Q: What surface does this minibinder cover on its target, a transcriptional regulator from Methanospirillum?

A: A largely hydrophobic one, made of helices and adjoining loops. All structures and binding changes here come from a computational model and are not measurements.

Q: The target sequence is: MRKDDFLEIIHATADLNSQTVSLIRIMILWALNDVSPDGVTARHLKGALQVHEGSLYSNLDALERMGYIQSQMTRFESKEIKMYTITPAGLEEWKKLSRWFQMITRCHEDGQ

The 78-residue starting binder is: SPLEPIKEFAKMLIEVVKDVSSGEDGKELVKALKKFIKEVEKAIKKGKEDSPQTIVKLLFKVYILFKKVLKFLKENEQ

Predicted structure:
């Protein structure tokens, strides 16, 4: 690894919000980025990520408190359902995480 | 495969730690990095190079280890 690349990785690492760097939180941000600007329910996230409900809700709440995701009540077939979407701040943080991942893997896919 | 670069990054971190100090904290950190490298090698042998869950898991682990290396470097700054 080149010396300049290592310094860039250090700076990129310091720029991340360390509280987003967990398996569950990264996977939540990734999933919500994939469907943005649409939203998903917690039930859909639970199935897609195969996580326990308590862990999922705890991490959703934390990301919402950070301002990276938001929830909205949506009416569907006479039932109110909570939908989660990624916010502009969350999209920006996901871009930092994604760039960091590319630096670590030294993604060799041209145009990536 | 993103797993080979992750392994090489961990190997470079071992060199960085050894260049700074060989104290007890440095030895424990090198041991953790070597264990992580074995985990990456196992994932490669099992053909899990394309598994997003495996990639994110290993990236998360190397992030944690890298943060420990940075803390170690700061603490060993004279």
């Amino acid at each position: 690894m080149r010396k300049d690349d290592f310094l860039e990785i250090i700076h990129a690492t310091a720029d991340l919000n360390s509280q987003t760097v967990s398996l569950i939180r990264i996977m939540i941000l990734w999933a919500l980025n994939d469907v943005s600007p649409d939203g998903v329910t917690a039930r859909h996230l639970k199935g897609a990520l195969q996580v326990h409900e308590g862990s999922l809700y705890s991490n959703l709440d934390a990301l919402e408190r950070m301002g990276y995701i938001q929830s909205q009540m949506t009416r569907f077939e006479s039932k109110e359902i909570k939908m989660y979407t990624i916010t502009p701040a969350g999209l920006e943080e996901w871009k930092k995480l994604s760039r960091w991942f590319q630096m670590i893997t030294r993604c060799h896919e041209d145009g990536q | 495969s993103p797993l080979e670069p992750i392994k090489e990054f961990a190997k470079m971190l071992i060199e960085v730690v050894k260049d700074v100090s060989s104290g007890e904290d440095g030895k424990e950190l090198v041991k953790a990095l070597k264990k992580f490298i074995k985990e990456v090698e196992k994932a490669i042998k099992k053909g899990k190079e394309d598994s997003p869950q495996t990639i994110v898991k290993l990236l998360f682990k190397v992030y944690i280890l890298f943060k420990k290396v940075l803390k170690f470097l700061k603490e060993n700054e004279q």

How do they meet?

A: The binder's first helix lies against target residues including Met1, Phe6, Ile9 and Ile104. Its third helix runs from the target's Trp30, past Val21 and Trp100, to Ile10.

Q: Take that binder as the parent sequence, to be replaced whenever a variant does better. Does changing its Lys67 to Val outperform it?

A: Yes, it is predicted to, and Val67 is carried forward. Lys67, on the third helix, grazes the target's Thr13 and Ser18, while valine grazes only Thr13. Such faint contacts do not explain the gain.

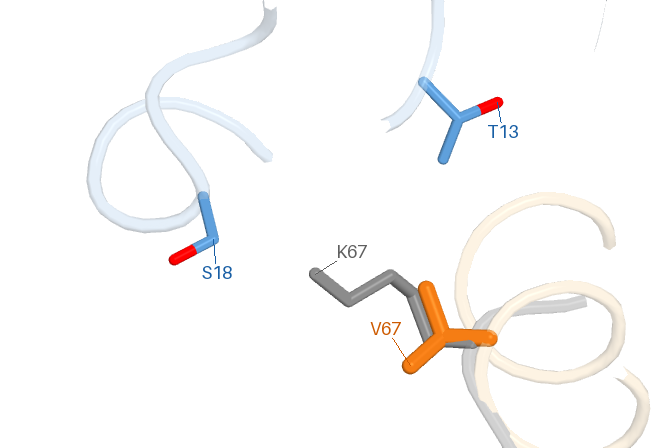
Binder Lys67 to Val, with the old side chain gray, the new one orange, and target Thr13 and Ser18 blue. Here and below, any dashes link polar atoms that lie close in one sampled model; the text goes by what most predictions agree on, which may be fewer bonds.

Q: Is the Phe66 to Leu variant a stronger binder than the parent sequence?

A: No, it is predicted to be weaker. From the third helix, Phe66 spans the target's Phe6, Ile9, Ile10 and Thr13, whereas leucine reaches only Ile10 and Thr13. Binder Phe9 and Val16 pick up contact with target Phe6, apparently without making up for the ring.

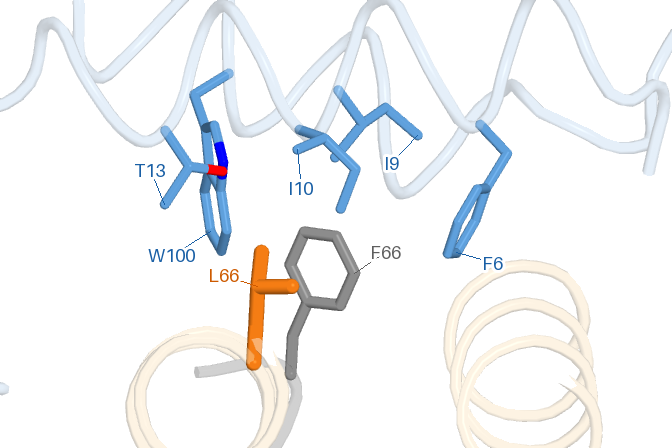
Binder Phe66 to Leu, with target Phe6, Ile9, Ile10, Thr13 and Trp100.

Q: Would switching Phe9 to Leu improve binding?

A: No, the prediction is a large setback. Phe9, on the first helix, rests against the target's Met1, Ile9 and Ile104. With leucine, the binder cannot be placed reliably, perhaps because the smaller side chain underfills this hydrophobic patch.

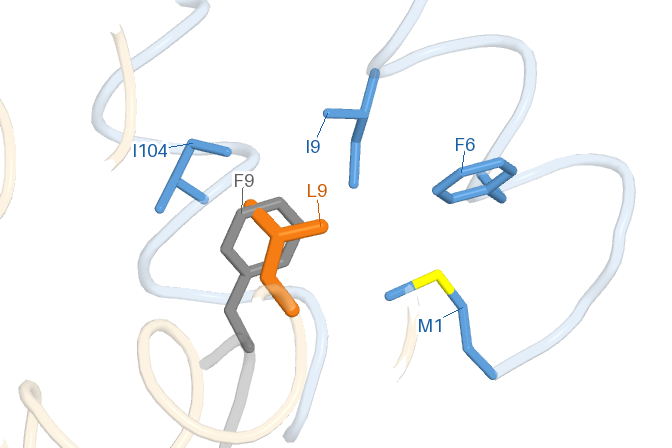
Binder Phe9 to Leu, with target Met1, Phe6, Ile9 and Ile104.

Q: Is Leu13 to Trp predicted to be an improvement?

A: No, a long step backward. Leu13, also on the first helix, only brushes target Phe6 in the parent sequence, and the variant has no dependable bound arrangement. There may be too little room for tryptophan.

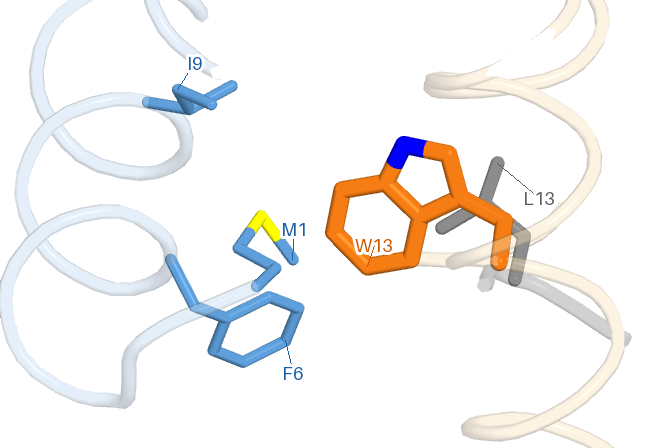
Binder Leu13 to Trp, with target Met1, Phe6 and Ile9.

Q: Does Phe9 to Tyr outperform the parent sequence?

A: No, it underperforms badly in the predictions. Tyrosine keeps the target's Met1, Ile9 and Ile104 and adds Phe6, but contacts shift elsewhere. Binder Glu8, Val16 and Phe60 gain target Met1, Phe6 and Ile26 respectively, while binder Pro52 loses target Trp30 and binder Val56 loses target Leu23 and Ile26. Accommodating a hydroxyl in a nonpolar patch may disturb how the whole binder sits.

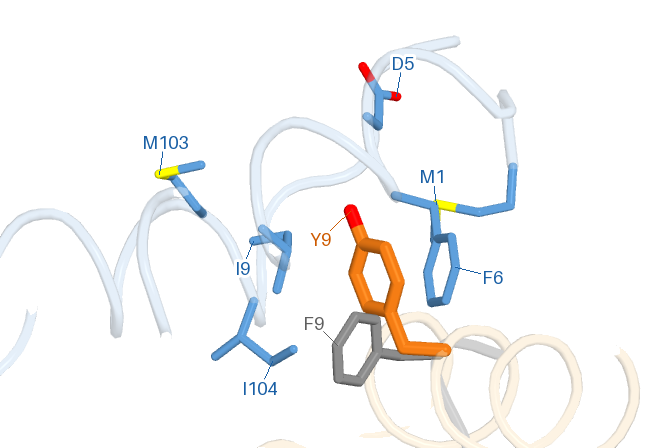
Binder Phe9 to Tyr, with the old binder laid onto the new pose, beside target Met1, Asp5, Phe6, Ile9, Met103 and Ile104.

Q: Does Leu13 to Phe make a stronger binder?

A: No, it is expected to be far weaker. Leucine's light touch on target Phe6 gives way to an uncertain complex. As with tryptophan, an aromatic ring may be too bulky here.

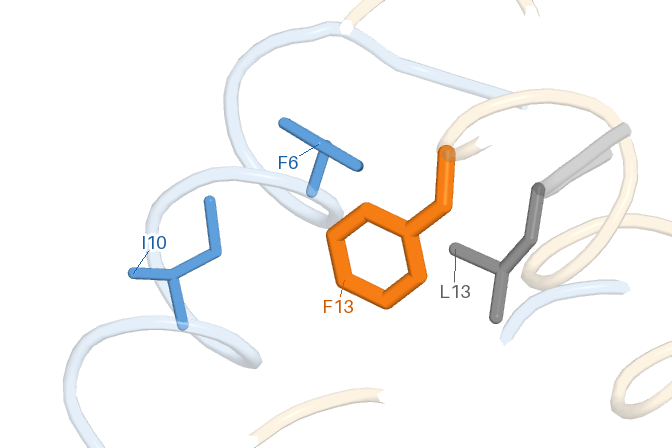
Binder Leu13 to Phe, with target Phe6 and Ile10.

Q: Would adopting Pro5 to Gly improve the design?

A: Yes, it is a predicted improvement, and Gly5 joins the parent sequence. Proline, early in the first helix, sits against target Thr105. Glycine lightly touches the target's Ile104, Thr105 and Cys107, and binder Phe9 now reaches Cys107 too. Removing the rigid ring may let this end of the helix settle more comfortably.

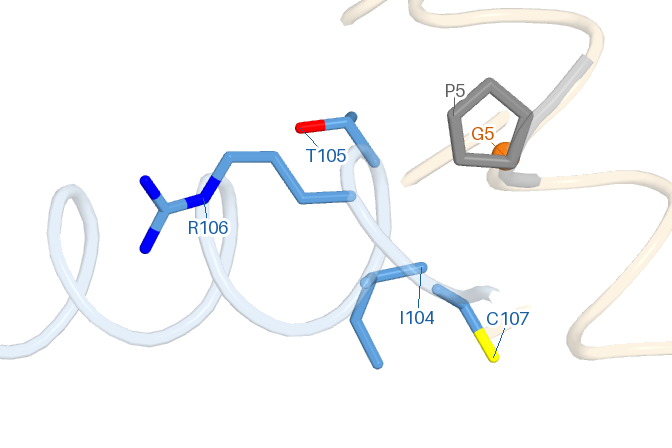
Binder Pro5 to Gly, with target Ile104, Thr105, Arg106 and Cys107.

Q: Is Tyr63 to Gln expected to improve on that?

A: No, it is a major step back. Tyr63, midway along the third helix, nestles among the target's Thr13, Leu16, Ser18, Val21 and Trp100. Glutamine yields no trustworthy placement, probably because a flexible polar chain cannot replace that broad aromatic surface.

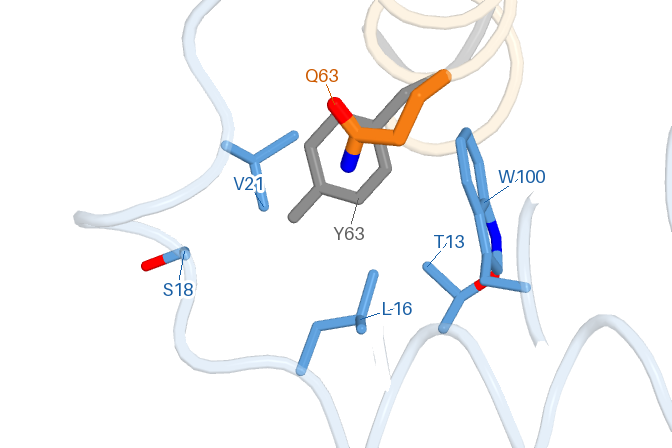
Binder Tyr63 to Gln, with target Thr13, Leu16, Ser18, Val21 and Trp100.

Q: Does Met12 to Leu outperform the parent sequence?

A: No, they are predicted to perform alike, so Met12 stays. Either side chain meets the target's Met1 and Phe6 from the first helix, suggesting that similar hydrophobic bulk suffices. Binder Glu8 and Phe9 gain target Cys107 and Phe6 respectively, while binder Ile6 loses target Thr105.

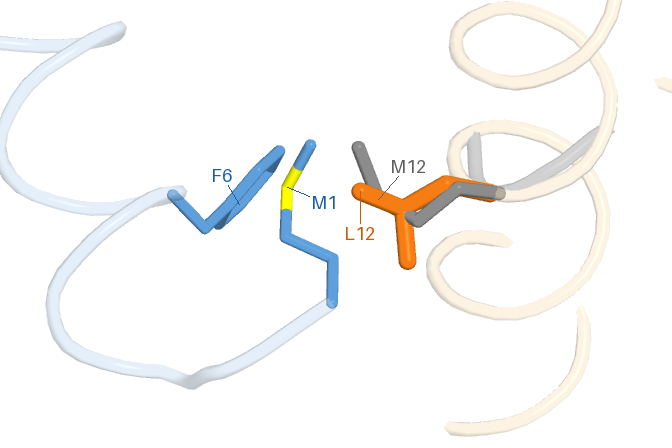
Binder Met12 to Leu, with target Met1 and Phe6.

Q: Is a variant combining Phe9 to Met with Leu59 to Ile a stronger binder?

A: No, its computed binding is much weaker. In the parent sequence, Phe9 contacts target Met1, Ile9, Ile104 and Cys107, and Leu59, on the third helix, contacts target Trp100, Phe101, Ile104 and Thr105. The variant has no reliable fit. The lost ring, isoleucine's branching near the backbone, or both could be responsible.

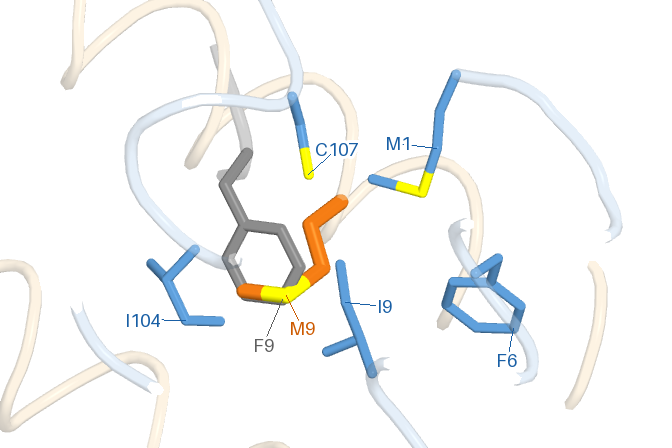
Binder Phe9 to Met, with target Met1, Phe6, Ile9, Ile104 and Cys107.

Q: Would changing Tyr63 to Trp improve binding?

A: No, it is a severe predicted setback. Tryptophan retains the target's Thr13, Val21 and Trp100 but loses Leu16 and Ser18. Taken with glutamine, this suggests that the site suits tyrosine's particular shape, and that being aromatic is not enough.

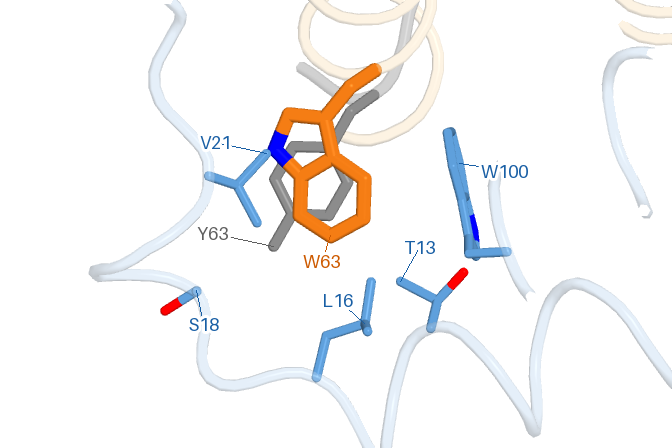
Binder Tyr63 to Trp, with target Thr13, Leu16, Ser18, Val21 and Trp100.

Q: Is Phe66 to Arg predicted to be an advance?

A: No, a big step backward. Phenylalanine covers the target's Phe6, Ile9, Ile10 and Thr13, whereas arginine leaves the binder's position uncertain. Burying a charge on this mostly nonpolar patch is probably costly, on top of losing the ring.

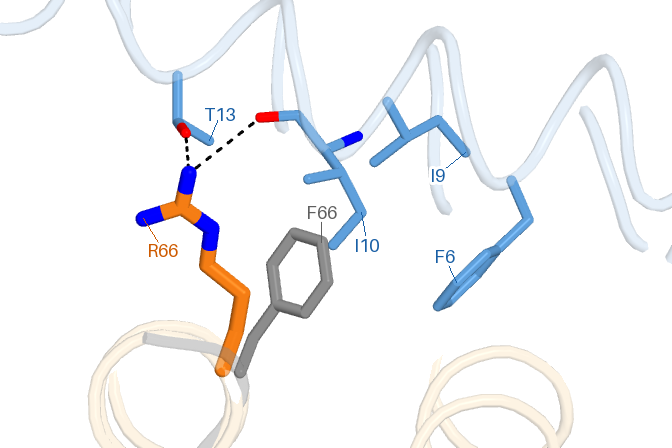
Binder Phe66 to Arg, with target Phe6, Ile9, Ile10 and Thr13.

Q: Does Leu59 to Arg outperform the parent sequence?

A: No, as modelled it falls far short. Leucine fits against the target's Trp100, Phe101, Ile104 and Thr105, and no convincing complex emerges with arginine. A long, charged side chain seems poorly suited to these largely greasy neighbours.

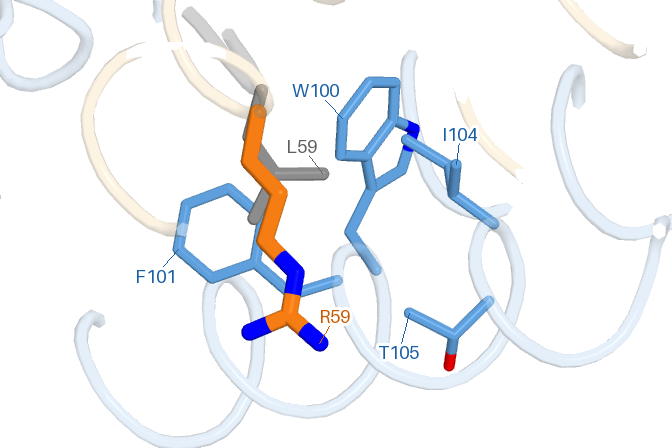
Binder Leu59 to Arg, with target Trp100, Phe101, Ile104 and Thr105.

Q: Is the Leu70 to Trp variant a stronger binder?

A: No, it is predicted to be far weaker. Both residues meet target Ile10 from late in the third helix. Elsewhere, binder Glu8 gains target Cys107, but binder Ile6, Lys57 and Tyr63 lose target Thr105, Leu23 and Leu16 respectively. The added bulk may nudge the binder out of position.

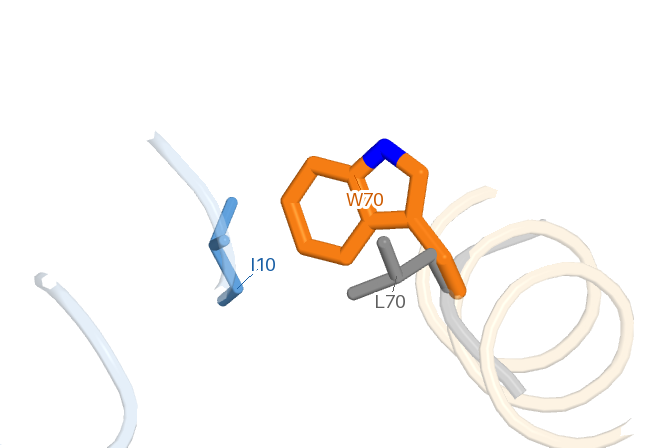
Binder Leu70 to Trp, with target Ile10.

Q: Would taking Phe60 to Val together with Ile64 to Tyr improve binding?

A: Yes, the predicted improvement is large, and both third-helix substitutions are kept. Valine preserves phenylalanine's contacts with target Val21 and Ser22. Ile64 has no consistent target contact, whereas tyrosine leans on target Val21 and hydrogen-bonds to the backbone of target Ser18 and Val21. Binder Glu8 also gains target Cys107. Tyrosine's reach and hydroxyl offer a plausible explanation, but neither substitution appears alone, so the credit cannot be divided.

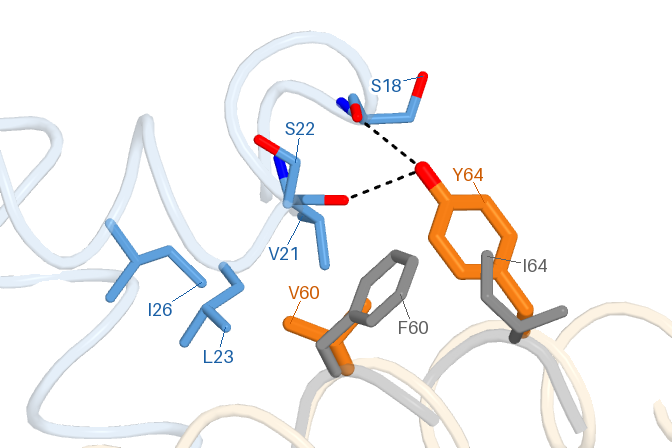
Binder Phe60 to Val and Ile64 to Tyr, with target Ser18, Val21, Ser22, Leu23 and Ile26.

Q: Is Glu8 to Asn predicted to improve on this parent sequence?

A: No, they are roughly equal, and Glu8 stays. Both residues lie against target Cys107 and His108 from the first helix. Asparagine adds a hydrogen bond to the Cys107 backbone, which may merely replace one with water.

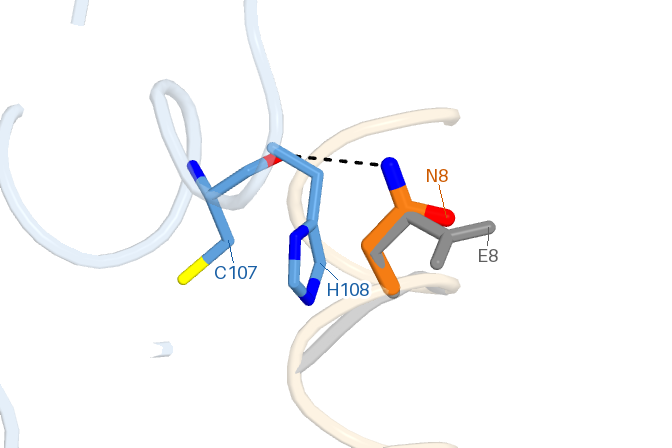
Binder Glu8 to Asn, with target Cys107 and His108.

Q: Which design is best overall?

A: The one carrying Pro5 to Gly, Phe60 to Val, Ile64 to Tyr and Lys67 to Val. It is predicted to bind far better than the start, with a confidently modelled interface.

Its sequence is: SPLEGIKEFAKMLIEVVKDVSSGEDGKELVKALKKFIKEVEKAIKKGKEDSPQTIVKLLVKVYYLFVKVLKFLKENEQ

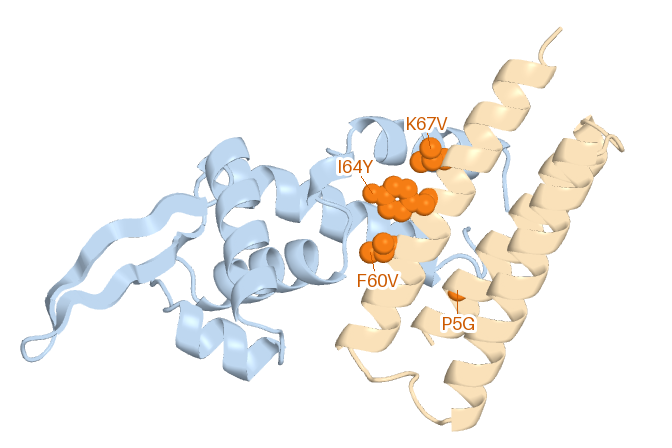
The whole final complex, with the target pale blue, the binder pale orange, and side chains that differ from the start as orange spheres.

Q: What does this target want from a binder?

A: The predictions favor a closely fitted hydrophobic core: binder Phe9 against target Ile9 and Ile104, binder Leu59 against target Trp100 and Phe101, binder Tyr63 among target Thr13, Leu16 and Val21, and binder Phe66 across target Phe6 and Ile10. Around that core, they favor leucine at binder positions 13 and 70, glycine at 5 and valine at 67. They also favor valine at 60 paired with a tyrosine at 64 that reaches the target's backbone. Methionine or leucine serves at binder position 12, and glutamate or asparagine at 8.

They argue against arginine at binder positions 59 and 66, bulky rings at 13 and 70, and giving up the rings at 9, 63 and 66. Even a close aromatic relative, tyrosine at 9 or tryptophan at 63, is predicted to weaken binding greatly.